Design notebook: a nanobody against a WYL domain-containing protein

The target is a WYL domain-containing protein from Nitrospirota, possibly a single domain of the full protein.

Target sequence: MVTSYDIWQVVTNAIQETKIVMLSYRKQNGEIVSHQVVPIDILVRMRTDGRRVEYLFGHRLDFPFRERGGRTERSFLLEKILAIRATEHRFHPTEYVDLTSTQPRWFIPRKWAEQIKKVA

Starting nanobody, numbered sequentially along the chain: DVQLVESGGGVVQPGGSLRLSCVASGYSIEYSDMGWYRQAPGKEREKVAHITVAGVTTYADSAKGRFTISRDESKNTVYLQMNSLRPEDTAAYYCRAYVFRTGKDYWGQGTLVTVSS

Here is the predicted structure of the unmutated complex.
Amino acid sequence: MVTSYDIWQVVTNAIQETKIVMLSYRKQNGEIVSHQVVPIDILVRMRTDGRRVEYLFGHRLDFPFRERGGRTERSFLLEKILAIRATEHRFHPTEYVDLTSTQPRWFIPRKWAEQIKKVA
Amino acid sequence: DVQLVESGGGVVQPGGSLRLSCVASGYSIEYSDMGWYRQAPGKEREKVAHITVAGVTTYADSAKGRFTISRDESKNTVYLQMNSLRPEDTAAYYCRAYVFRTGKDYWGQGTLVTVSS
Repeated sequence: MVTSYDIWQVVTNAIQETKIVMLSYRKQNGEIVSHQVVPIDILVRMRTDGRRVEYLFGHRLDFPFRERGGRTERSFLLEKILAIRATEHRFHPTEYVDLTSTQPRWFIPRKWAEQIKKVA
Repeated sequence: DVQLVESGGGVVQPGGSLRLSCVASGYSIEYSDMGWYRQAPGKEREKVAHITVAGVTTYADSAKGRFTISRDESKNTVYLQMNSLRPEDTAAYYCRAYVFRTGKDYWGQGTLVTVSS
């Protein structure tokens, strides 16, 4: 059983290294399936009942055609992530976020904008 | 091409055991969720067991405690260990793969399991 702490560590490292993650996720209907996900950030919300909930925000992929478009954005409740690991496959942040203008305020620190400037 | 080939079926007495194998070719099972399904004559195909890439398993109620699904990526193979077999387990057993790259399900041709006295 993976812990919230473990998920935060895997996601943080994957974001910083631009790696696709693989997760096992329990859907609303109880099925447990794998998803390949481009990790973008972790979102933290307070529910109206006062509970703190955490989501992995990212793009769910079916290789290769989902990487090029469509509505792939998904939020995954951390409490429903039963397993997660980084893969050896990388992603290009510019395919998923606009890094040429004002940067979003990220929960998880990353150097994506700097990485683009170094290549240029 | 993705291909799945099942083996290990046969005739066994009630209470016996069998191990089914499903060898995948044309892709690495590292990139698919895998499952075993069965179909008895005149009935719909039903899920028996499922395993994610990370090894998270689920089982039909009828299989819990008796069947174990596992995967061996080095042999590109998924297994179903069936213990305490009952006559109602008699069916054709099919391997299923959901391959992430194609977004499609693939099925083997099946292997027959007969449990009888």

No laboratory measurements were used; the structures and the effects on binding are all computed predictions.

The first design carries one substitution in CDR1, D33->G. In the starting nanobody, the side chain of D33 hydrogen-bonds to the target's S34, both to its side chain and to its backbone, and rests against that residue. The result is a large predicted loss, and the starting nanobody stays the running best. The model no longer settles on a placement for the variant, so there are no new contacts to read. Glycine has no side chain to make either bond, which probably accounts for much of the damage.

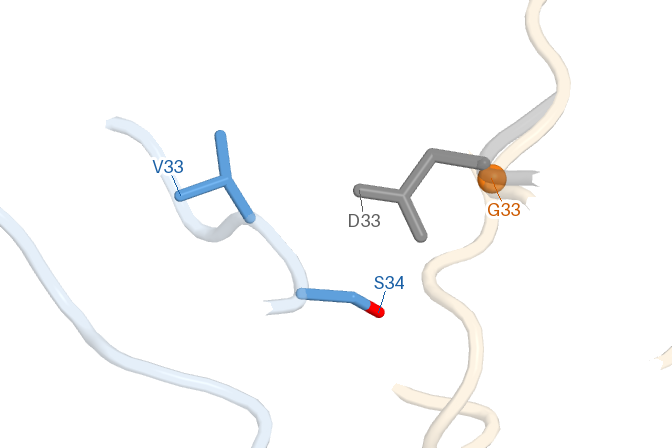
D33->G laid onto the earlier design's pose, with the old side chain in gray, the new one in orange and target residues V33 and S34 in blue. Each close-up shows one of several predicted models, with close polar atoms joined by dashes; some don't hold up in repeat predictions, and the text doesn't count them.

The next substitution is T52->D, in CDR2. T52 hydrogen-bonds to the target's S24 and lies against S24, I32 and V33, so it serves a polar neighbor and two greasy ones at once. The design is predicted to bind far worse and is dropped. Its placement is too uncertain to give contacts. A likely reason is that aspartate brings a negative charge up to I32 and V33, which offer it nothing in return.

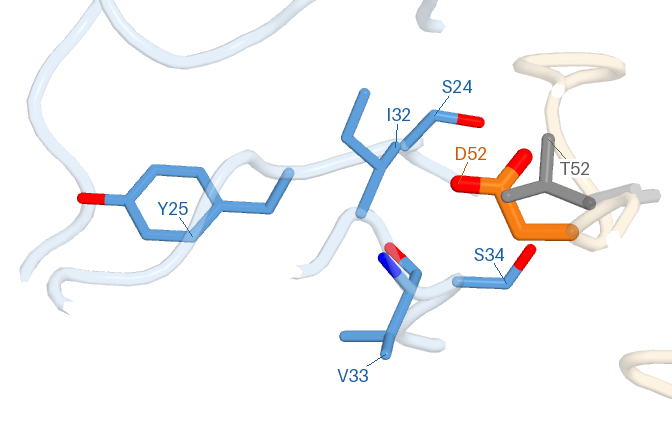
T52->D laid onto the earlier design's pose, with target residues S24, Y25, I32, V33 and S34.

In CDR3, R101->W replaces a long, positively charged side chain with a large aromatic one. R101 only grazes F63, in a loop of the target. Even so, the predicted loss is large, and the starting nanobody is kept. With no dependable pose for the variant, and so little contact beforehand, the contacts don't explain the size of the drop. Tryptophan's bulk may be hard to fit here.

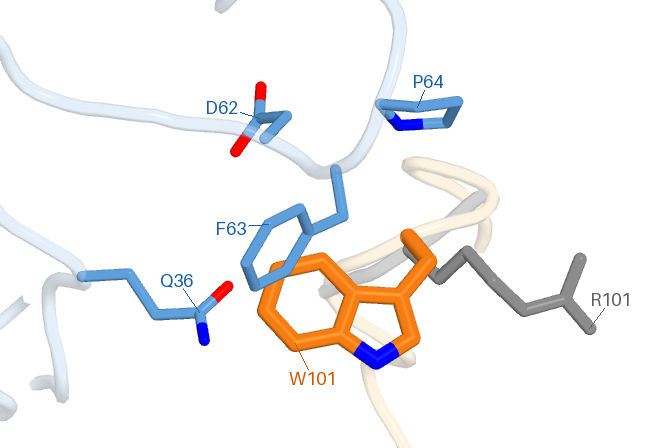
R101->W laid onto the earlier design's pose, with target residues Q36, D62, F63 and P64.

F100->L is a substitution at a neighboring CDR3 position. F100 sits against M22 and S34, both on strands of the target. This design shows a predicted gain and becomes the running best, so L100 is carried forward. L100 keeps both of those contacts and adds D62, while its backbone forms a hydrogen bond with the backbone of F63. Nearby, V53 now also rests against S34. Perhaps the smaller side chain lets the loop settle closer to the target.

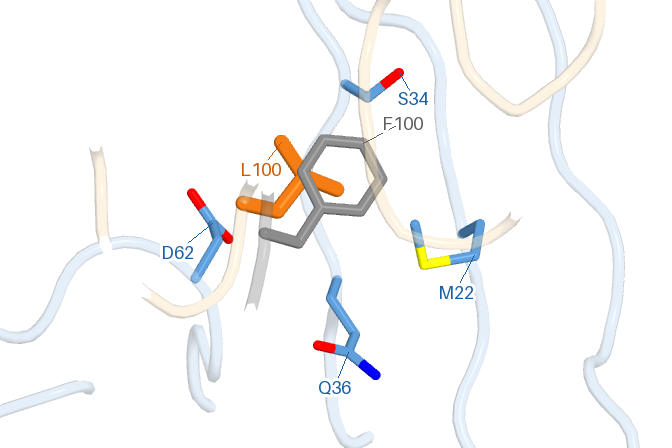
F100->L, with target residues M22, S34, Q36 and D62.

Three substitutions now come together: E30->D and M34->V in CDR1, and L100->I in CDR3. E30 just reaches the target's R85, M34 has no lasting contact with the target, and L100 makes the contacts just described. The design is predicted to bind worse, and the running best stands. I100 keeps S34, D62 and the backbone bond with F63 but loses M22. D30 no longer holds any steady contact, and V34 has none either. The lost M22 contact may contribute, since isoleucine is branched differently from leucine, but the three changes can't be told apart.

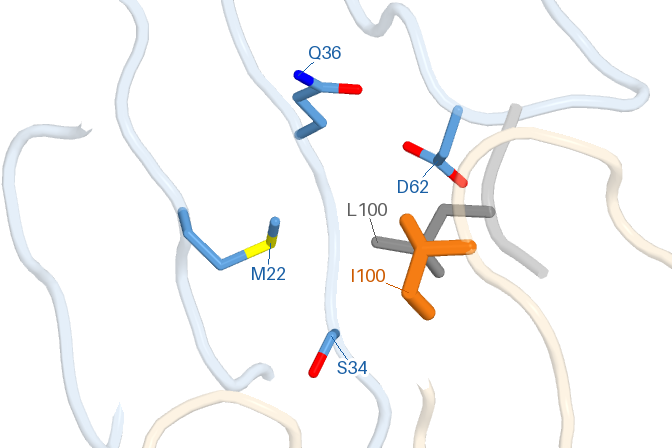
L100->I, with target residues M22, S34, Q36 and D62.

R101->K is a milder change at a position already seen. In the running best, R101 lightly touches Q36, L61, D62, F63 and P64 on the target. The prediction is essentially unchanged, so the substitution is not adopted. K101 reaches only F63, and lightly. Losing such faint contacts seems to cost little when the positive charge is kept.

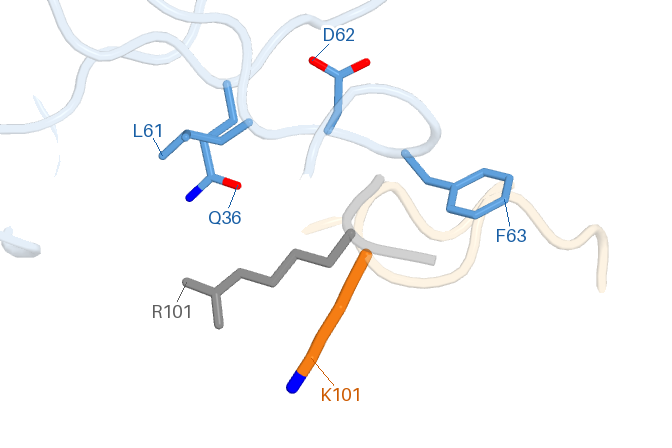
R101->K, with target residues Q36, L61, D62 and F63.

Position 52 returns with T52->G. As before, T52 offers a hydrogen bond to S24 and contact with S24, I32 and V33. The outcome is a large predicted loss, and T52 stays. The variant has no reliable placement. Glycine removes the hydroxyl and the methyl group together, so neither the polar nor the greasy side of threonine's role can be filled.

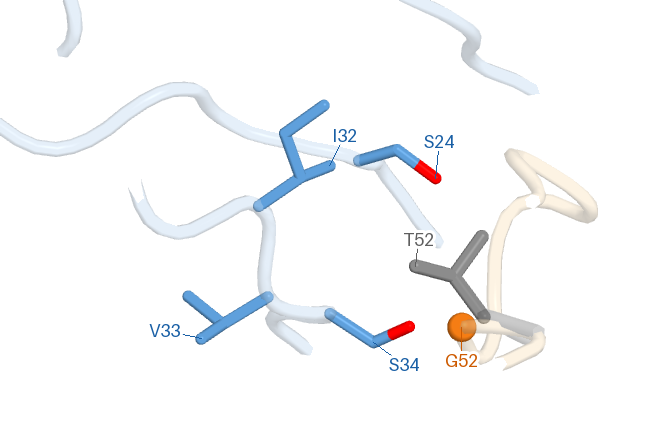
T52->G laid onto the earlier design's pose, with target residues S24, I32, V33 and S34.

G103->K puts a long, charged side chain where CDR3 has none. G103 comes only lightly up against F63. The design is predicted to bind far worse, the running best is unchanged, and no pose emerges with confidence. Glycine's small size may matter here, because a side chain of lysine's length needs room that a closely held loop may lack.

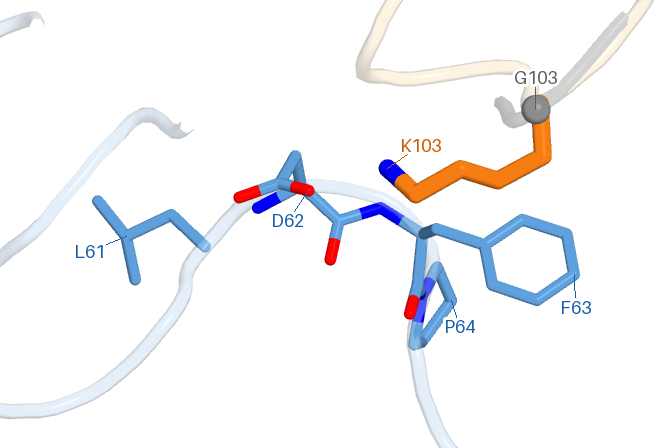
G103->K laid onto the earlier design's pose, with target residues L61, D62, F63 and P64.

The next design combines D33->N, T52->D and R101->E. D33 supplies the side-chain hydrogen bonds to S34, T52 bonds to S24 and touches I32 and V33, and R101 skims the target's loop around F63. Together they bring a large predicted loss, and none is kept. The model finds no trustworthy placement. T52->D was already costly alone in the starting nanobody and may be enough to explain this, leaving the parts played by N33 and E101 unknown.

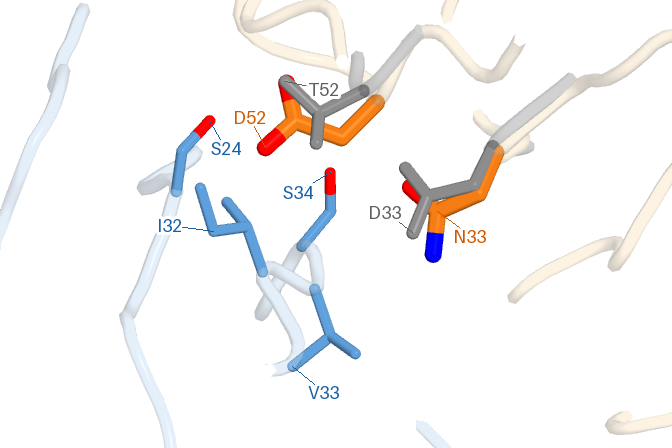
T52->D and D33->N laid onto the earlier design's pose, with target residues S24, I32, V33 and S34.

Another triple follows: D33->L, V53->Y and T102->F. D33 holds S34 as before. V53, in CDR2, rests against M22 and S34 and hydrogen-bonds through its backbone to S34 and R85, while T102 merely brushes F63. The design is predicted to bind far worse and is set aside, again without a usable pose. Leucine can't replace aspartate's hydrogen bonds, which is a plausible part of the loss, though two larger aromatic side chains arrive at the same time.

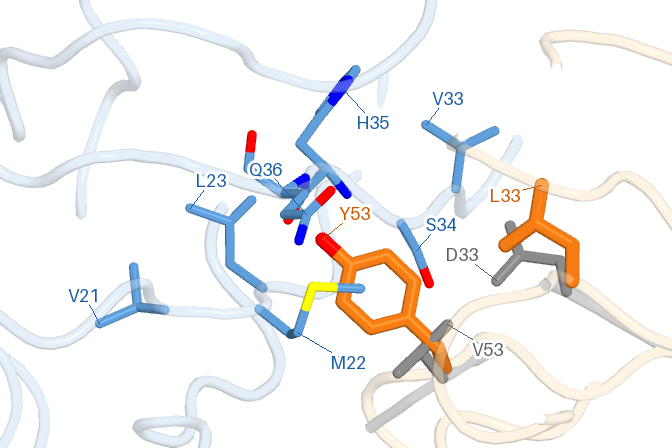
V53->Y and D33->L laid onto the earlier design's pose, with target residues V21, M22, L23, V33, S34, H35 and Q36.

A54->Y enlarges a small CDR2 residue that only lightly meets S24, S34, A83 and R85. The prediction stays level with the running best, which keeps A54. Y54 lies against M22, A83, I84 and R85, and the side chain of H50 picks up a hydrogen bond to the backbone of I32, but L100 loses its contact with M22. The new contacts may simply be offset by that loss.

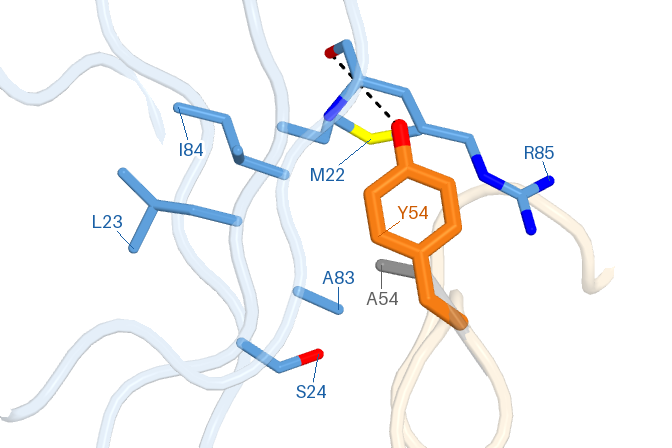
A54->Y, with target residues M22, L23, S24, A83, I84 and R85.

A54->T tries a smaller, partly polar side chain in the same place, starting from the same light contacts. Again there is no real predicted change, and A54 remains. T54 gains contact with M22, L23, S24 and A83 plus a hydrogen bond to S24, and L100 now reaches H35. In exchange, V53 gives up its backbone bond to S34 and its contact with that residue, and L100 leaves M22. Gains at 54 appear to be paid for by its neighbors.

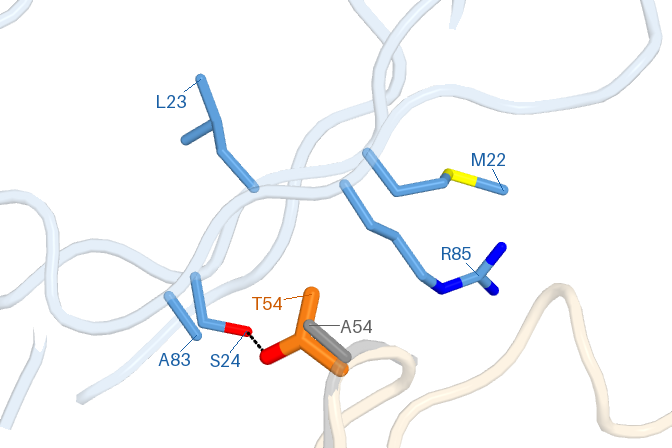
A54->T, with target residues M22, L23, S24, A83 and R85.

R101->W, first tried on the starting nanobody, is now made with L100 in place. Here R101 has more light contacts, with Q36, L61, D62, F63 and P64. The substitution still gives a large predicted loss and is not kept, and the pose is still unreliable. Since lysine was tolerated here, either tryptophan's bulk or the missing positive charge could be responsible.

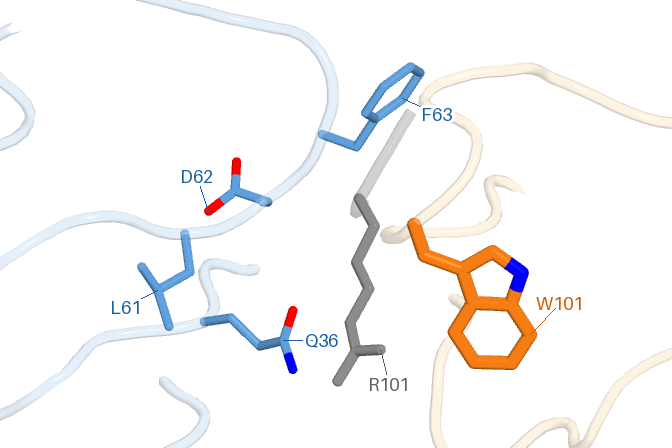
R101->W, with target residues Q36, L61, D62 and F63.

V53->I, R101->K and D105->N are made together. V53 touches M22 and S34 and makes backbone hydrogen bonds to S34 and R85, R101 has its faint loop contacts, and D105 has no steady contact with the target. The design is predicted to bind far worse, and the running best holds. With no settled pose, the contacts offer no explanation. R101->K changed little alone, so suspicion shifts to V53->I, D105->N or the combination.

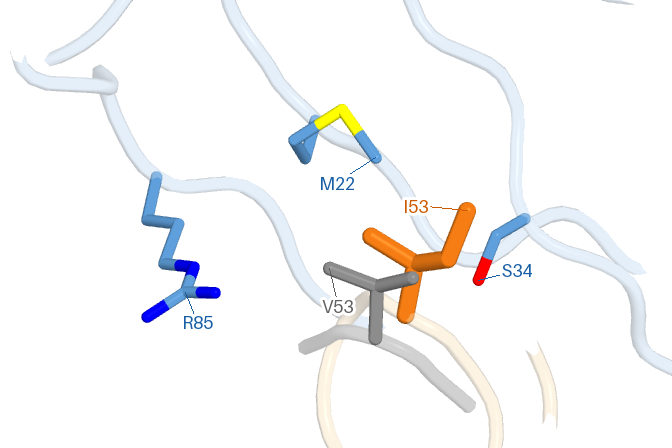
V53->I laid onto the earlier design's pose, with target residues M22, S34 and R85.

E30->R, T57->I and L100->F form the next set. E30 skims R85, T57 has no steady contact, and L100 touches M22, S34 and D62 and bonds to the backbone of F63. A large predicted loss follows, and all three are dropped. The placement is not dependable. F100 was the weaker choice in the direct comparison with L100, but the starting nanobody carried it and still had a clear pose, so it is unlikely to explain the whole drop.

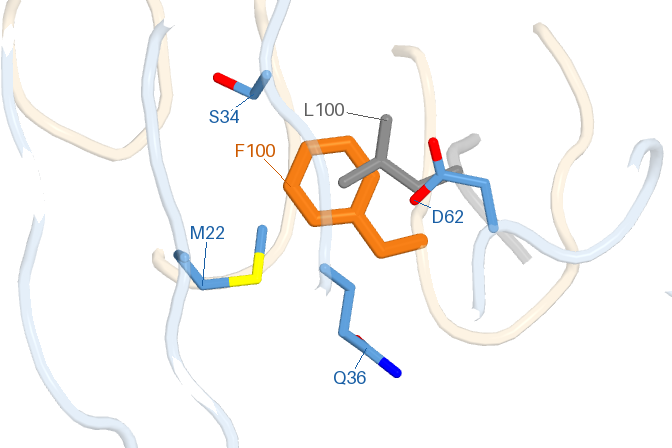
L100->F, with target residues M22, S34, Q36 and D62.

G103->I places a greasy, branched side chain where G103 only grazes F63. The design is predicted to bind far worse, and G103 stays. No firm pose is found. Lysine and isoleucine differ in charge but both are much larger than glycine, so size is the simpler common explanation.

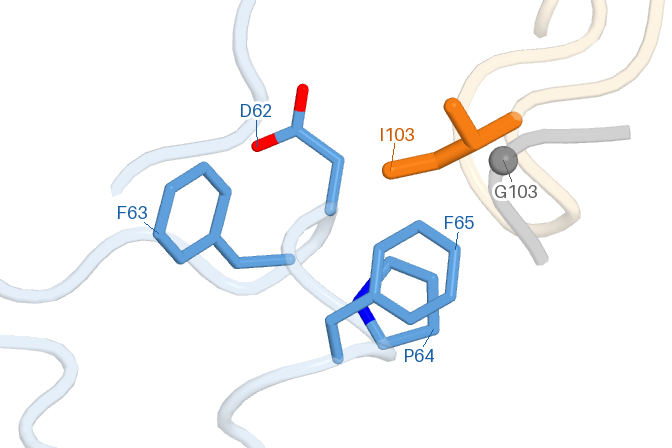
G103->I, with target residues D62, F63, P64 and F65.

E30->R, A54->V and V56->I are introduced as a group. E30 and A54 have only light contacts, while V56, in CDR2, sits against S24, I32 and L82. This design shows a predicted gain and becomes the running best, so R30, V54 and I56 are carried forward. R30 forms a salt bridge with the target's E88 and a backbone hydrogen bond to R85. V54 covers M22, L23, S24, A83, I84 and R85, and I56 shifts to L82 and A83. Y31 gains a hydrogen bond to E88 and L100 reaches H35, while D33 loses its bond to the backbone of S34 and V53 loses both its contact with S34 and its backbone bond there. Added greasy contact may help, but the three substitutions are not separated.

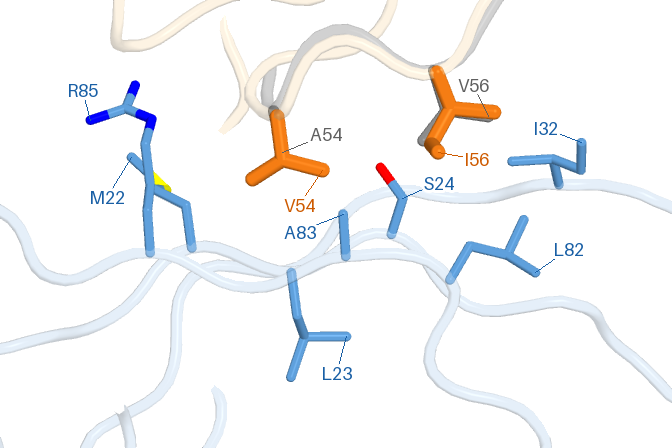
A54->V and V56->I, with target residues M22, L23, S24, I32, L82, A83 and R85.

R30->L revisits one member of that group. R30 has its salt bridge with E88 and its backbone bond to R85. The substitution is predicted to bind better, and L30 joins the running best. L30 keeps the backbone bond and lies against R85. The salt bridge goes, as do Y31's bond to E88, V54's contact with R85 and a salt bridge between the binder's E73 and R85. The gain despite these losses may come from removing a positive charge close to R85, which is also positive.

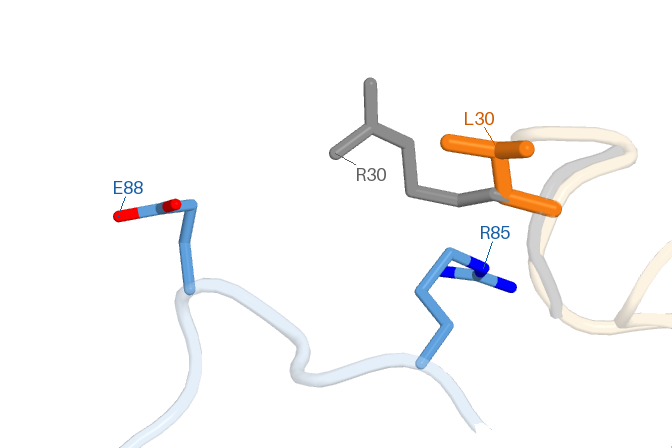
R30->L, with target residues R85 and E88.

Y31->L, D33->E and Y98->T are made together. Y31 rests against M22, T87 and H89, D33 hydrogen-bonds to the side chain of S34, and Y98 lightly touches F63. The result is a large predicted loss, and the running best is unchanged. E33 keeps the bond to S34, L100 adds Q36, and R101 gains a backbone bond with F63. However, L31 only skims M22, R85 and H89, and T98 has no steady contact. Losing tyrosine's broad aromatic surface at 31 is a reasonable suspect, though not an isolated one.

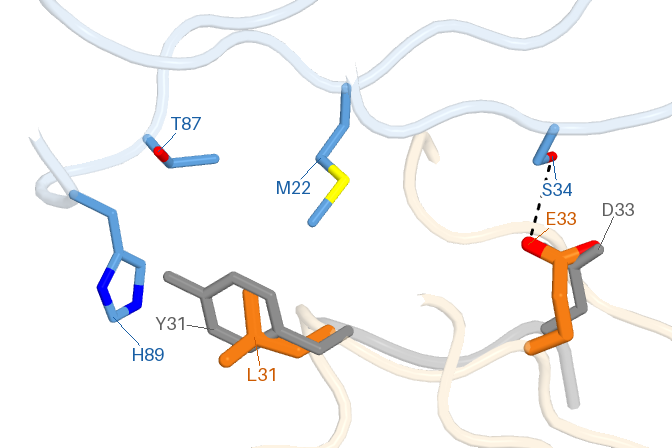
Y31->L and D33->E, with target residues M22, S34, T87 and H89.

The overall best is therefore the design with L30, V54, I56 and L100, predicted to bind far better than the starting nanobody.

Final sequence: DVQLVESGGGVVQPGGSLRLSCVASGYSILYSDMGWYRQAPGKEREKVAHITVVGITTYADSAKGRFTISRDESKNTVYLQMNSLRPEDTAAYYCRAYVLRTGKDYWGQGTLVTVSS

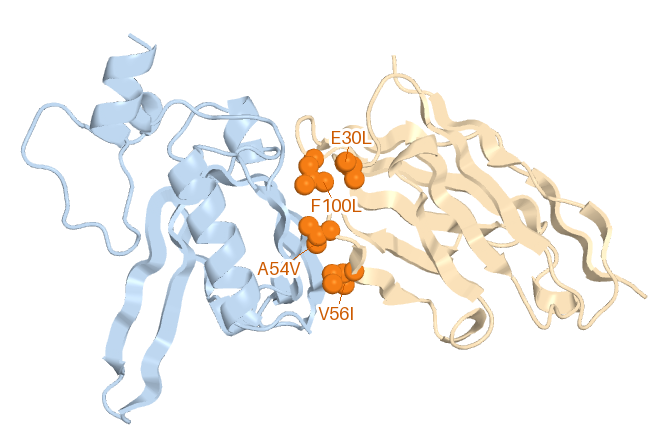
The whole final complex, with the target in pale blue, the binder in pale orange and the side chains that differ from the start shown as orange spheres.

Taken together, the predictions favor a binder that pairs a few exact polar contacts with snug, greasy ones. Position 33 should offer a short acidic side chain to S34: glycine fails alone, while asparagine, leucine and glutamate appear only in failing groups. Position 52 suits threonine, which meets S24 and its greasy neighbors; glycine and aspartate each fail alone. In CDR3, position 100 favors leucine over phenylalanine, and isoleucine looks less suitable, though it was tested only in company. Position 101 accepts arginine or lysine but not tryptophan, and position 103 is best left as glycine.

Around M22, L82, A83 and I84, the target seems to welcome medium-sized greasy side chains such as V54 and I56, although their separate shares are unknown, and tyrosine or threonine at 54 brought no gain. Near R85, leucine at position 30 is favored over arginine. Y31 and V53 are best kept, with the caution that their replacements were tested only in groups. The main things to avoid are bulk at 103, tryptophan at 101, and the loss of the hydrogen-bonding side chains at 33 and 52.